# Reading a Nanobody Interface on a Fungal AMP-Binding Enzyme Domain

## The surface under the binder

The nanobody covered a mixed surface: greasy patches on two helices, bordered by lysines, acidic residues and loops with exposed backbone. The chain's last helix ran beneath the center of the binder. The target was the AMP-binding enzyme C-terminal domain-containing protein from Botrytis, and the sequence shown may be only one domain of it. The binder was a 120-residue nanobody. Every structure and every outcome here was computed by a prediction model, plausible perhaps, but never measured.

Target sequence: MERIIAAHPEVAAVLFVGTRRPKGALLVELRNRSEDKDVFLESLWPLVEEENKPVPYIARITRYMILITDEAIPMARSVKGTIERRGTVRLYEQKLDVLSAVHA

Starting binder sequence: DVQLVESGGGLVQAGGSLGLSCAASGTISSINAMGWYRQAPGKQREMVATSTSGGRLLYADSAKGRFTISRDNAKNTVYLQMNSLKPEDTAVYYCNYLEGVRTPFFVDYWGQGTQVTVSS

Computed backbone of the complex, before any changes:
């Protein structure tokens, strides 16, 4: 899923966050933060929907579990610029809990 | 779009109490979360407490037992009662409105922030 989503022209970085909870989440960093988020999501969703097909129903990503990162909370990166998964998940853990709680 | 106005910040001594409020106006979604984040100098913004439109409450570990979030849906207003304040609670507190709609992804709205300073 991440490799296919990362190929989208407007995606600078992407991270799939799976939890023991029923909902998976997708963290997306845009290349251009001035991009219209609604237009972006509509262009992204067909890719996510295709990647969901082989995924078990309860683990599939819904539209509501796609989060565009806030510049105030940037993804954690190594010195070389590579996304640090554990650090990024910790930074977004509380916001992901909020997203999950809104839809429960 | 949504506009957020925070109030209630100020200077308080350690062990004291302070109440924050945030009123949301504009186009208000029925599927949302309202809450408080804070940012201390040199640190990243972190969630303090959140109330969902469905009635769920979330607290950061640092806030549990000391802070109480409440919500008046009729006024689109969220409140944060902060008790037993400590110097490490010193930060700018931001109101957050997380809007969910059927088609688009969630969108964040932020207030301008209100300063809370806890002296020892």
């Amino acid at each position: 899923m991440e490799r296919i989503i990362a190929a989208h022209p407007e995606v600078a970085a992407v991270l799939f966050v799976g939890t023991r909870r029923p909902k998976g989440a997708l963290l997306v960093e845009l290349r251009n933060r001035s991009e219209d988020k609604d237009v972006f999501l509509e262009s992204l969703w067909p890719l996510v929907e295709e990647e969901n097909k082989p995924v078990p129903y309860i683990a599939r990503i819904t539209r509501y579990m796609i989060l565009i990162t806030d510049e105030a909370i940037p993804m954690a990166r190594s010195v070389k610029g590579t996304i640090e998964r554990r650090g990024t998940v910790r930074l977004y853990e509380q916001k992901l809990d909020v997203l999950s709680a809104v839809h429960a | 779009d949504v506009q957020l106005v925070e109030s209630g910040g100020g200077l308080v001594q350690a062990g004291g109490s302070l109440g924050l409020s945030c009123a949301a106006s504009g186009t208000i979604s029925s599927i949302n979360a309202m809450g408080w984040y804070r940012q201390a100098p040199g640190k990243q913004r972190e969630m303090v407490a959140t109330s969902t439109s469905g009635g769920r409450l979330l607290y950061a570990d640092s806030a549990k037992g000391r802070f109480t979030i409440s919500r008046d849906n009729a006024k689109n207003t969220v409140y944060l009662q902060m008790n037993s304040l400590k110097p490490e609670d010193t930060a700018v507190y931001y109101c957050n409105y997380l809007e969910g709609v059927r088609t688009p992804f969630f969108v964040d709205y932020w207030g301008q922030g209100t300063q809370v300073t806890v002296s020892s």

In the starting model, the binder's CDR2 lay along the target's last helix: T50, T52, R56 and L58 met D97, V98, A101, V102 and A104. From CDR3, F105 reached K37, D38, L41 and I68, while F106 sat among Y64, L99, V102 and H103. D108 formed a salt bridge with K95 but also lay near D70, which carries the same charge. Framework residues Y37, Q44, M47 and W110 completed the contact.

Each variant was built on the incumbent, the best design so far. Its substitutions were carried forward only if it ranked ahead.

## Positions 54 and 101

The first variant paired G54->K in CDR2 with V101->R in CDR3. G54 had no steady target contact, and V101 only grazed Y64. The variant was scored, and the predicted verdict was strongly beneficial. K54 and R101 therefore entered the incumbent. K54 hydrogen-bonded to the backbone of target H103, and R101 formed a salt bridge with D38. Nearby, T103 met E42 and its backbone bonded to R63. Opposite charges attract, so R101 facing D38 probably helped, though the pair was not separated here.

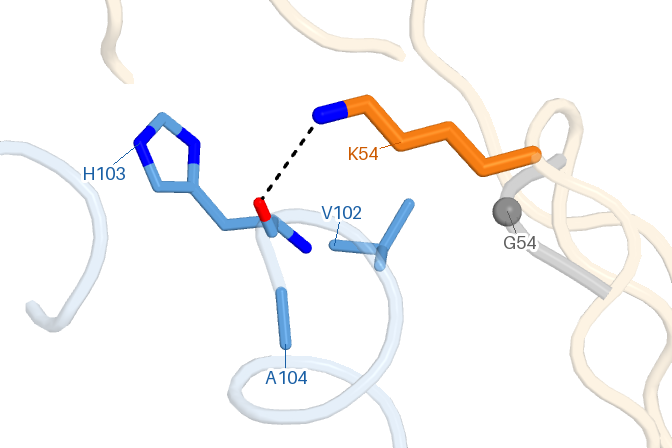
Close-up of G54->K near target residues V102, H103 and A104, with the old side chain in gray, the new one in orange and the target's residues in blue. Here and below, any dashes link polar atoms that lie close in one sampled model; some don't hold up in repeat predictions, and the text doesn't count them.

## CDR1 and the neighboring loop edges

The next variant joined I31->P in CDR1 to N96->W at the start of CDR3. I31 had brushed V102, and N96 had brushed K95. Following both substitutions, the binder was predicted to bind the target less tightly. W96 did settle against K95 and V98, but P31 held nothing steadily, and T103 lost both E42 and its backbone bond to R63. The new aromatic contact apparently did not repay those losses; which substitution cost more is unknown.

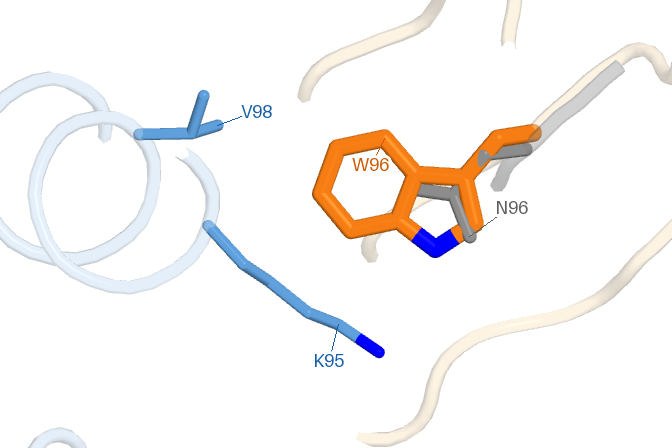
Close-up of N96->W with target residues K95 and V98.

Two tryptophans came next, I31->W in CDR1 and R56->W in CDR2. The old residues made only light contact, I31 with V102 and R56 with A101 and A104. Were the binder to carry both, its affinity for the target was predicted to fall sharply. The model gave no trustworthy placement, so new contacts cannot be read. Two such bulky rings may have been hard to accommodate, but that is only a guess.

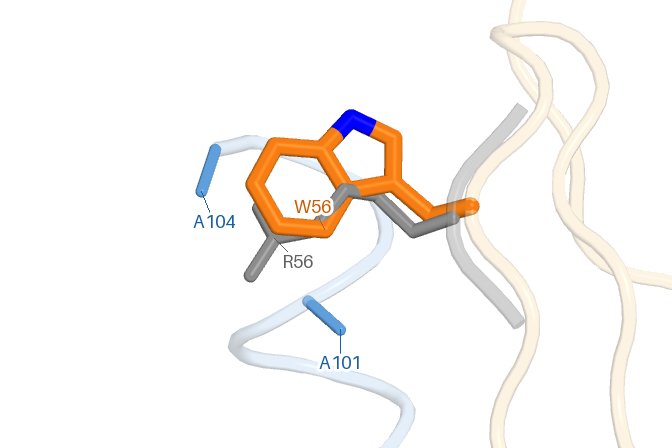
Close-up of R56->W, with the variant laid onto the earlier design's pose, near target residues A101 and A104.

N32->I in CDR1 was then combined with L98->V in CDR3. N32 had grazed V102, whereas L98 had rested against L99. Under this pair, predicted affinity for the target went down by a wide margin. I32 gained a firmer contact with V102, but V98 of the binder merely skimmed target K95 and L99. The T103 backbone bond to R63 also disappeared. Valine is smaller than leucine, which may explain the weakened contact at 98, but the two effects were not separated.

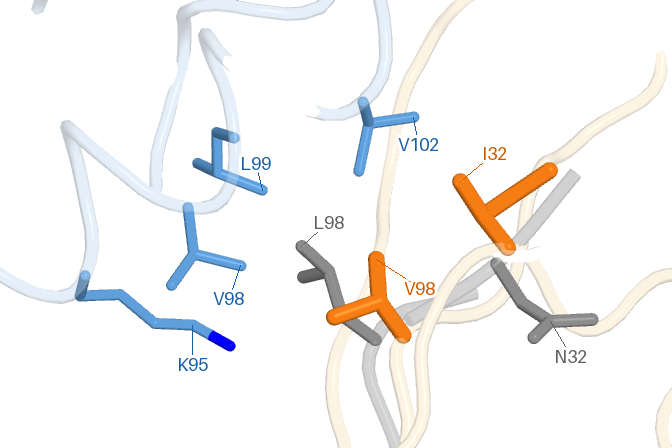
Close-up of L98->V and N32->I with target residues K95, V98, L99 and V102.

## The paired phenylalanines of CDR3

F106->R was tested alone. In the incumbent, F106 sat against Y64, L99 and V102. The variant was scored, and the predicted verdict was strongly detrimental. R106 found no steady partner, and T103 lost its contacts with E42 and R63. A charged side chain was probably a poor replacement for a greasy ring beside L99 and V102.

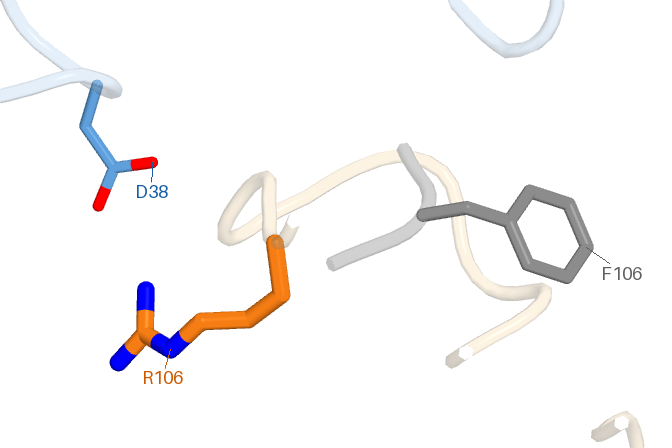
Close-up of F106->R, with the old binder laid onto the new pose, near target residue D38.

At the neighboring position, the substitution was F105->T. F105 had spread across L41, E42, W45 and R63. Following it, the binder was predicted to bind the target less tightly. T105 kept only L41. F106 gained L67 and I31 gained V102, but framework residues Y37 and R45 lost K95 and I73. Threonine is small and has no ring, so it likely left much of this site uncovered.

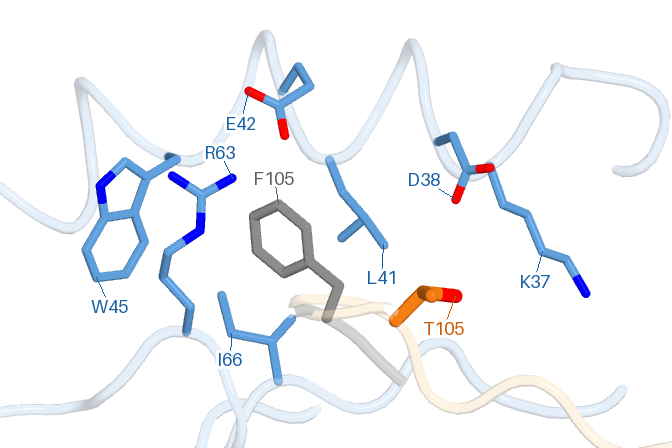
Close-up of F105->T with target residues K37, D38, L41, E42, W45, R63 and I66.

## Position 58, along the last helix

L58->P in CDR2 was paired with T103->I in CDR3. L58 had rested on D97, V98 and A101; T103 had touched E42, with its backbone bonded to R63. Were the binder to carry both, its affinity was predicted to drop steeply. P58 made no steady contact, and I103 turned to H103, giving up E42 and the bond to R63. Proline's rigidity may have disturbed CDR2, but T103->I could have contributed as much.

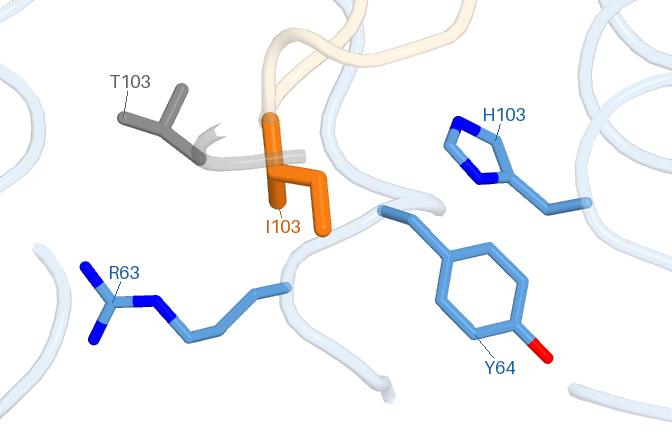
Close-up of T103->I, with the old binder laid onto the new pose, near target residues R63, Y64 and H103.

The same CDR2 position then received L58->Y alone, replacing the leucine that lay over D97, V98 and A101. Under it, predicted affinity for the target went up, clearly though not dramatically. Y58 joined K54 and R101 in the incumbent. The tyrosine touched D97 and V98, no more than leucine had, so its own contacts do not explain the gain. Changes around it may have: the Q44 side chain bonded to the backbone of P74, and Y37 moved from K95 to I73.

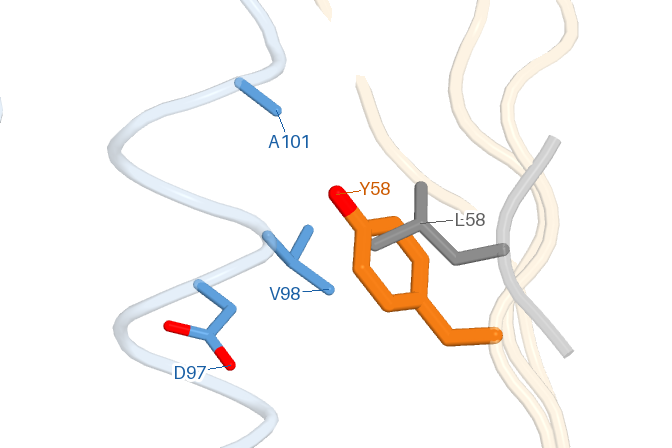
Close-up of L58->Y with target residues D97, V98 and A101.

## Loop bases, charged tips and the helix end

A33->M in CDR1 came with N96->P in CDR3. Neither old residue did much: A33 grazed V98, and N96 grazed K95. The variant was scored, and the predicted verdict was strongly detrimental. With no reliable placement, the contacts offer no explanation. A larger side chain at 33 or a rigid proline at 96 could each have disturbed the loops.

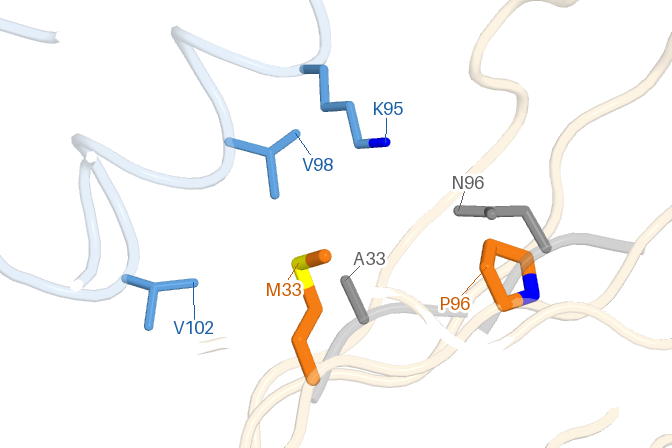
Close-up of A33->M and N96->P with target residues K95, V98 and V102.

The next variant restored both starting residues at the charged positions, K54->G and R101->V. K54 had lain against A104, and R101 had held D38 through a salt bridge. Following this double reversal, the binder was predicted to bind far less tightly. G54 and V101 had no steady contacts, and the whole binder shifted. F106 left Y64 for L67 and K95, while the backbone bonds from Y59 to Q94 and from T103 to R63 were lost. Losing the charged contacts probably hurt, but this variant could not divide the blame.

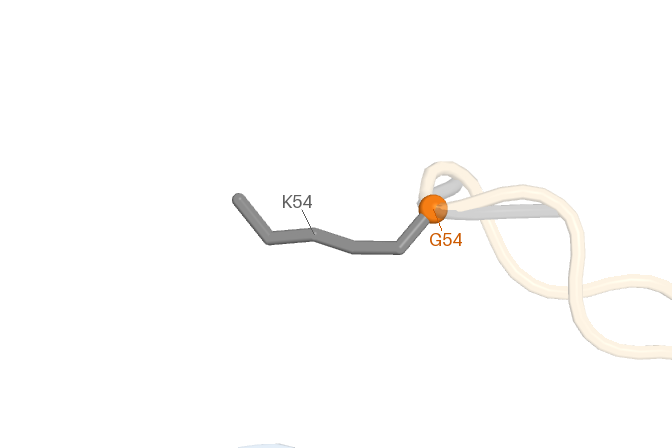
Close-up of K54->G, with the old binder laid onto the new pose; no target residue is close enough to be drawn.

T52->W in CDR2 was combined with F106->Y in CDR3. T52 had touched V102, and F106 had filled the space among Y64, L99, V102 and H103. Were the binder to carry both, its affinity was predicted to fall heavily. Yet W52 reached V98, L99 and V102, and Y106 gained a hydrogen bond to H103 while losing V102. Contacts from I31, Q44 and T50 vanished. The local gains do not explain the result; perhaps the bulk of W52 displaced its neighbors.

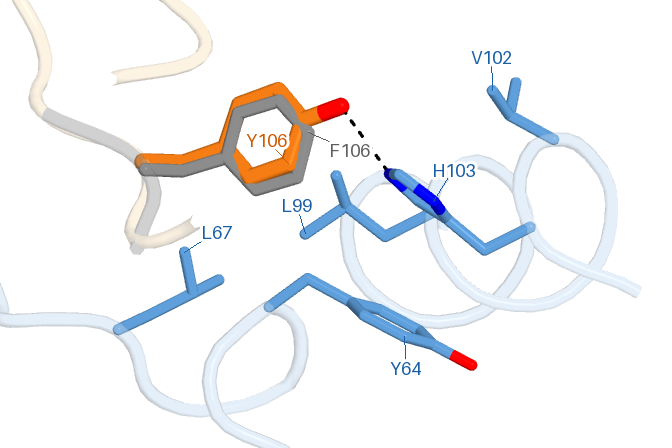
Close-up of F106->Y with target residues Y64, L67, L99, V102 and H103.

## The far end of CDR3

D108->F was made alone. D108 had a salt bridge with K95, offset by its nearness to the like-charged D70. Under the substitution, predicted affinity for the target went down by a wide margin. No dependable placement emerged, so F108's contacts are unknown. The likely cost was the negative charge facing K95, which seems to have outweighed any relief near D70.

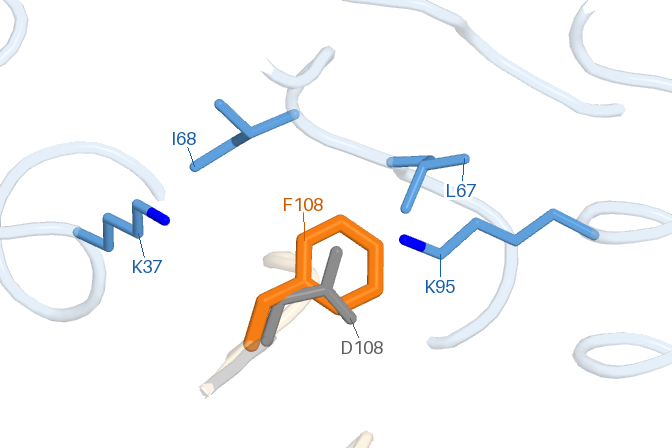
Close-up of D108->F, with the variant laid onto the earlier design's pose, near target residues K37, L67, I68 and K95.

F105->L returned to the ring that covered L41, E42, W45 and R63. The variant was scored, and the predicted verdict was strongly detrimental. L105 rested only against D38, and the Q44 bond to P74 and Y59 backbone bond to Q94 were lost. Leucine is greasy but smaller than phenylalanine and has no ring, so greasiness alone was apparently not enough.

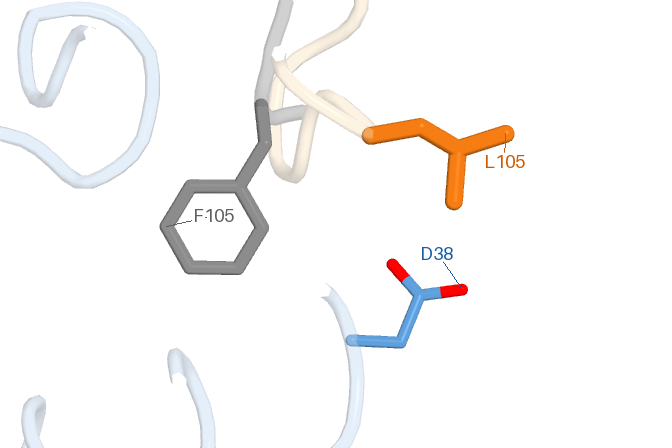
Close-up of F105->L, with the old binder laid onto the new pose, near target residue D38.

F105->H followed, replacing the same broad contact with L41, E42, W45 and R63. With histidine there, the binder was predicted to bind the target much less tightly. H105 sat against K37, and the binder adopted a different placement. Histidine is aromatic, but it is smaller and more polar than phenylalanine, probably a poor match for L41 and W45.

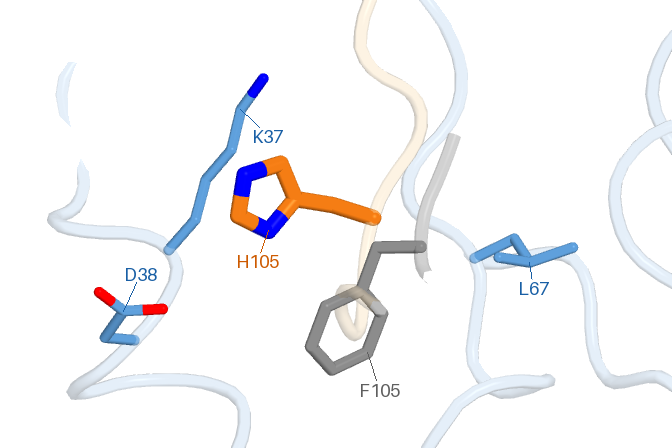
Close-up of F105->H, with the old binder laid onto the new pose, near target residues K37, D38 and L67.

## CDR contacts around the end of the last helix

R56->Y in CDR2 was joined to F106->I in CDR3. R56 had barely reached A101, while F106 touched Y64, L99, V102 and H103. Should the binder carry both, its affinity was predicted to fall, though not drastically. Y56 settled on A101, and I106 kept every F106 contact except V102. The Y59 backbone bond to Q94 was lost. Isoleucine is greasy but lacks the flat ring, a possible reason for the drop, though R56->Y may have contributed.

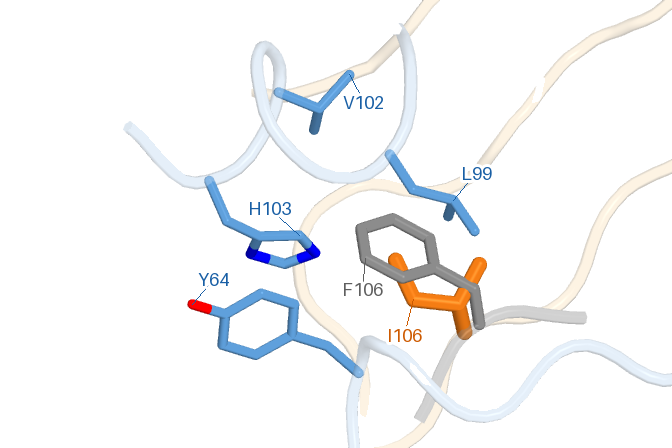
Close-up of F106->I with target residues Y64, L99, V102 and H103.

I31->V in CDR1 came with Y59->H in CDR2. I31 had rested on V102 and H103, and the Y59 backbone had bonded to Q94. Under this pair, predicted affinity went down severely. V31 only skimmed V102, and H59 only skimmed Q94. R101 also lost its salt bridge with D38, and T103 its bond to R63. The loss of several polar contacts may account for the drop, but neither substitution was isolated.

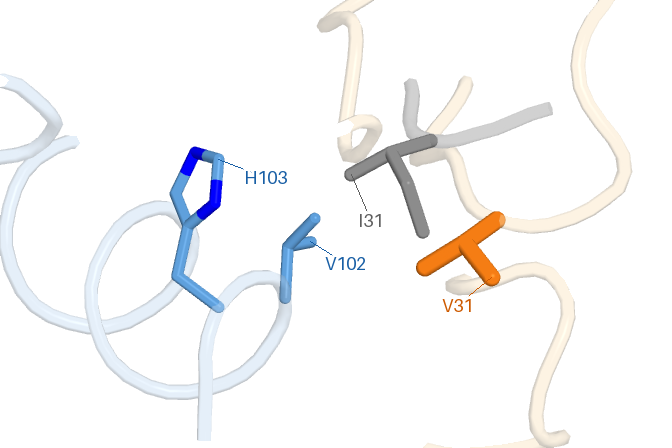
Close-up of I31->V with target residues V102 and H103.

R101->V was next tested alone, removing the arginine that paired with D38. The variant was scored, and the predicted verdict was strongly detrimental. V101 had no steady partner. K54 still bonded to the backbone of A104, but T103 lost R63 and F106 lost V102. With K54 in place, this result isolated R101: its positive charge opposite D38 probably mattered in its own right.

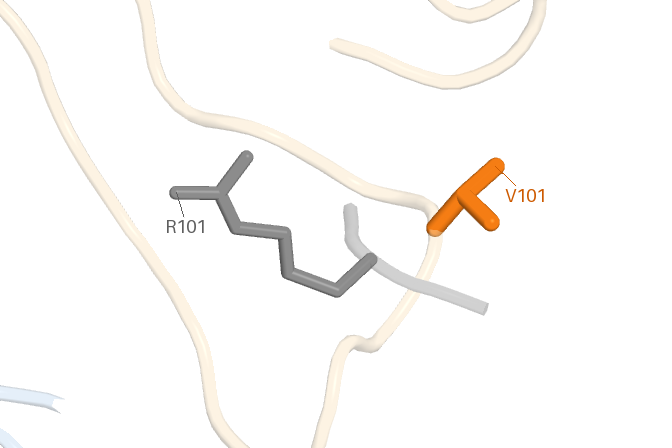
Close-up of R101->V, with the old binder laid onto the new pose; no target residue is close enough to be drawn.

I31->S in CDR1 was paired with G100->L in CDR3. I31 had touched V102 and H103, whereas G100 had no steady contact. Following both, the binder was predicted to bind the target more tightly, a clear but moderate gain. S31 and L100 joined the incumbent. S31 merely brushed V102, while L100 rested on H103. D108 added a salt bridge with K37, and P104 a backbone-to-backbone bond with Y64. The greasy contact from L100 may have helped, but the pair was never split.

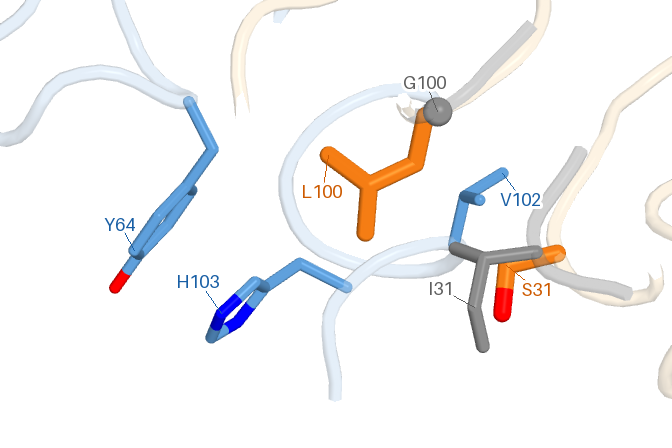
Close-up of I31->S and G100->L with target residues Y64, V102 and H103.

Finally, K54->G was combined with Y58->L, both in CDR2. K54 had bonded to the backbone of A104, and Y58 had covered D97, V98 and A101. Were the binder to carry both, its affinity was predicted to fall sharply. G54 touched nothing steadily, L58 kept only Q94, and the binder shifted. R45 lost its backbone bond to A72 and its contact with I73. Losing the lysine's polar contact and the tyrosine's ring is a plausible cause, in unknown proportions.

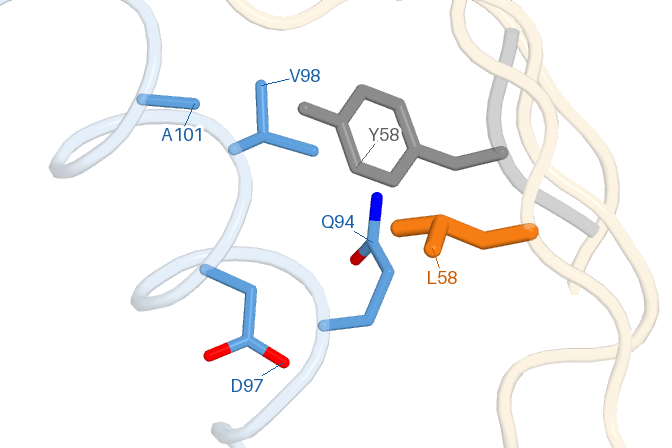
Close-up of Y58->L with target residues Q94, D97, V98 and A101.

## What this target wants from a binder

The best design was the incumbent carrying S31, K54, Y58, L100 and R101, predicted to bind far better than the start.

Final binder sequence: DVQLVESGGGLVQAGGSLGLSCAASGTISSSNAMGWYRQAPGKQREMVATSTSKGRLYYADSAKGRFTISRDNAKNTVYLQMNSLKPEDTAVYYCNYLELRRTPFFVDYWGQGTQVTVSS

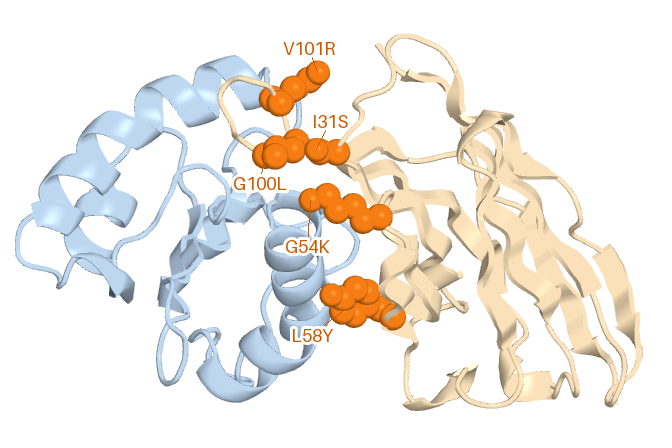
The whole final complex, with the target in pale blue, the binder in pale orange and the side chains that differ from the start shown as orange spheres.

The predictions favor a large, greasy aromatic ring at 105, against target L41, E42, W45 and R63. Threonine, leucine and histidine all ranked lower there. Position 106 also favors phenylalanine, beside Y64, L99 and V102. Arginine failed alone in the predictions; tyrosine and isoleucine also lost, but each had a companion substitution.

Charge should match its surroundings. The predictions favor a positive side chain at 101 facing D38, and a negative one at 108 facing K37 and K95, despite nearby D70. K54 appears useful for reaching the backbone at the helix end, but its value was never isolated.

Along that helix, tyrosine at 58 was favored over leucine in a direct comparison. Leucine at 100 is promising but was tested only alongside S31. The backbone bonds from Y59 to Q94 and from T103 to R63 look worth preserving, since both were often missing from weaker variants.

The predictions advise against trading rings for small side chains at 105, or removing the charges at 101 and 108. They also give reason for caution with prolines at 31, 58 and 96, and with added bulk at 31, 33, 52 and 56, although those substitutions were tested only in pairs.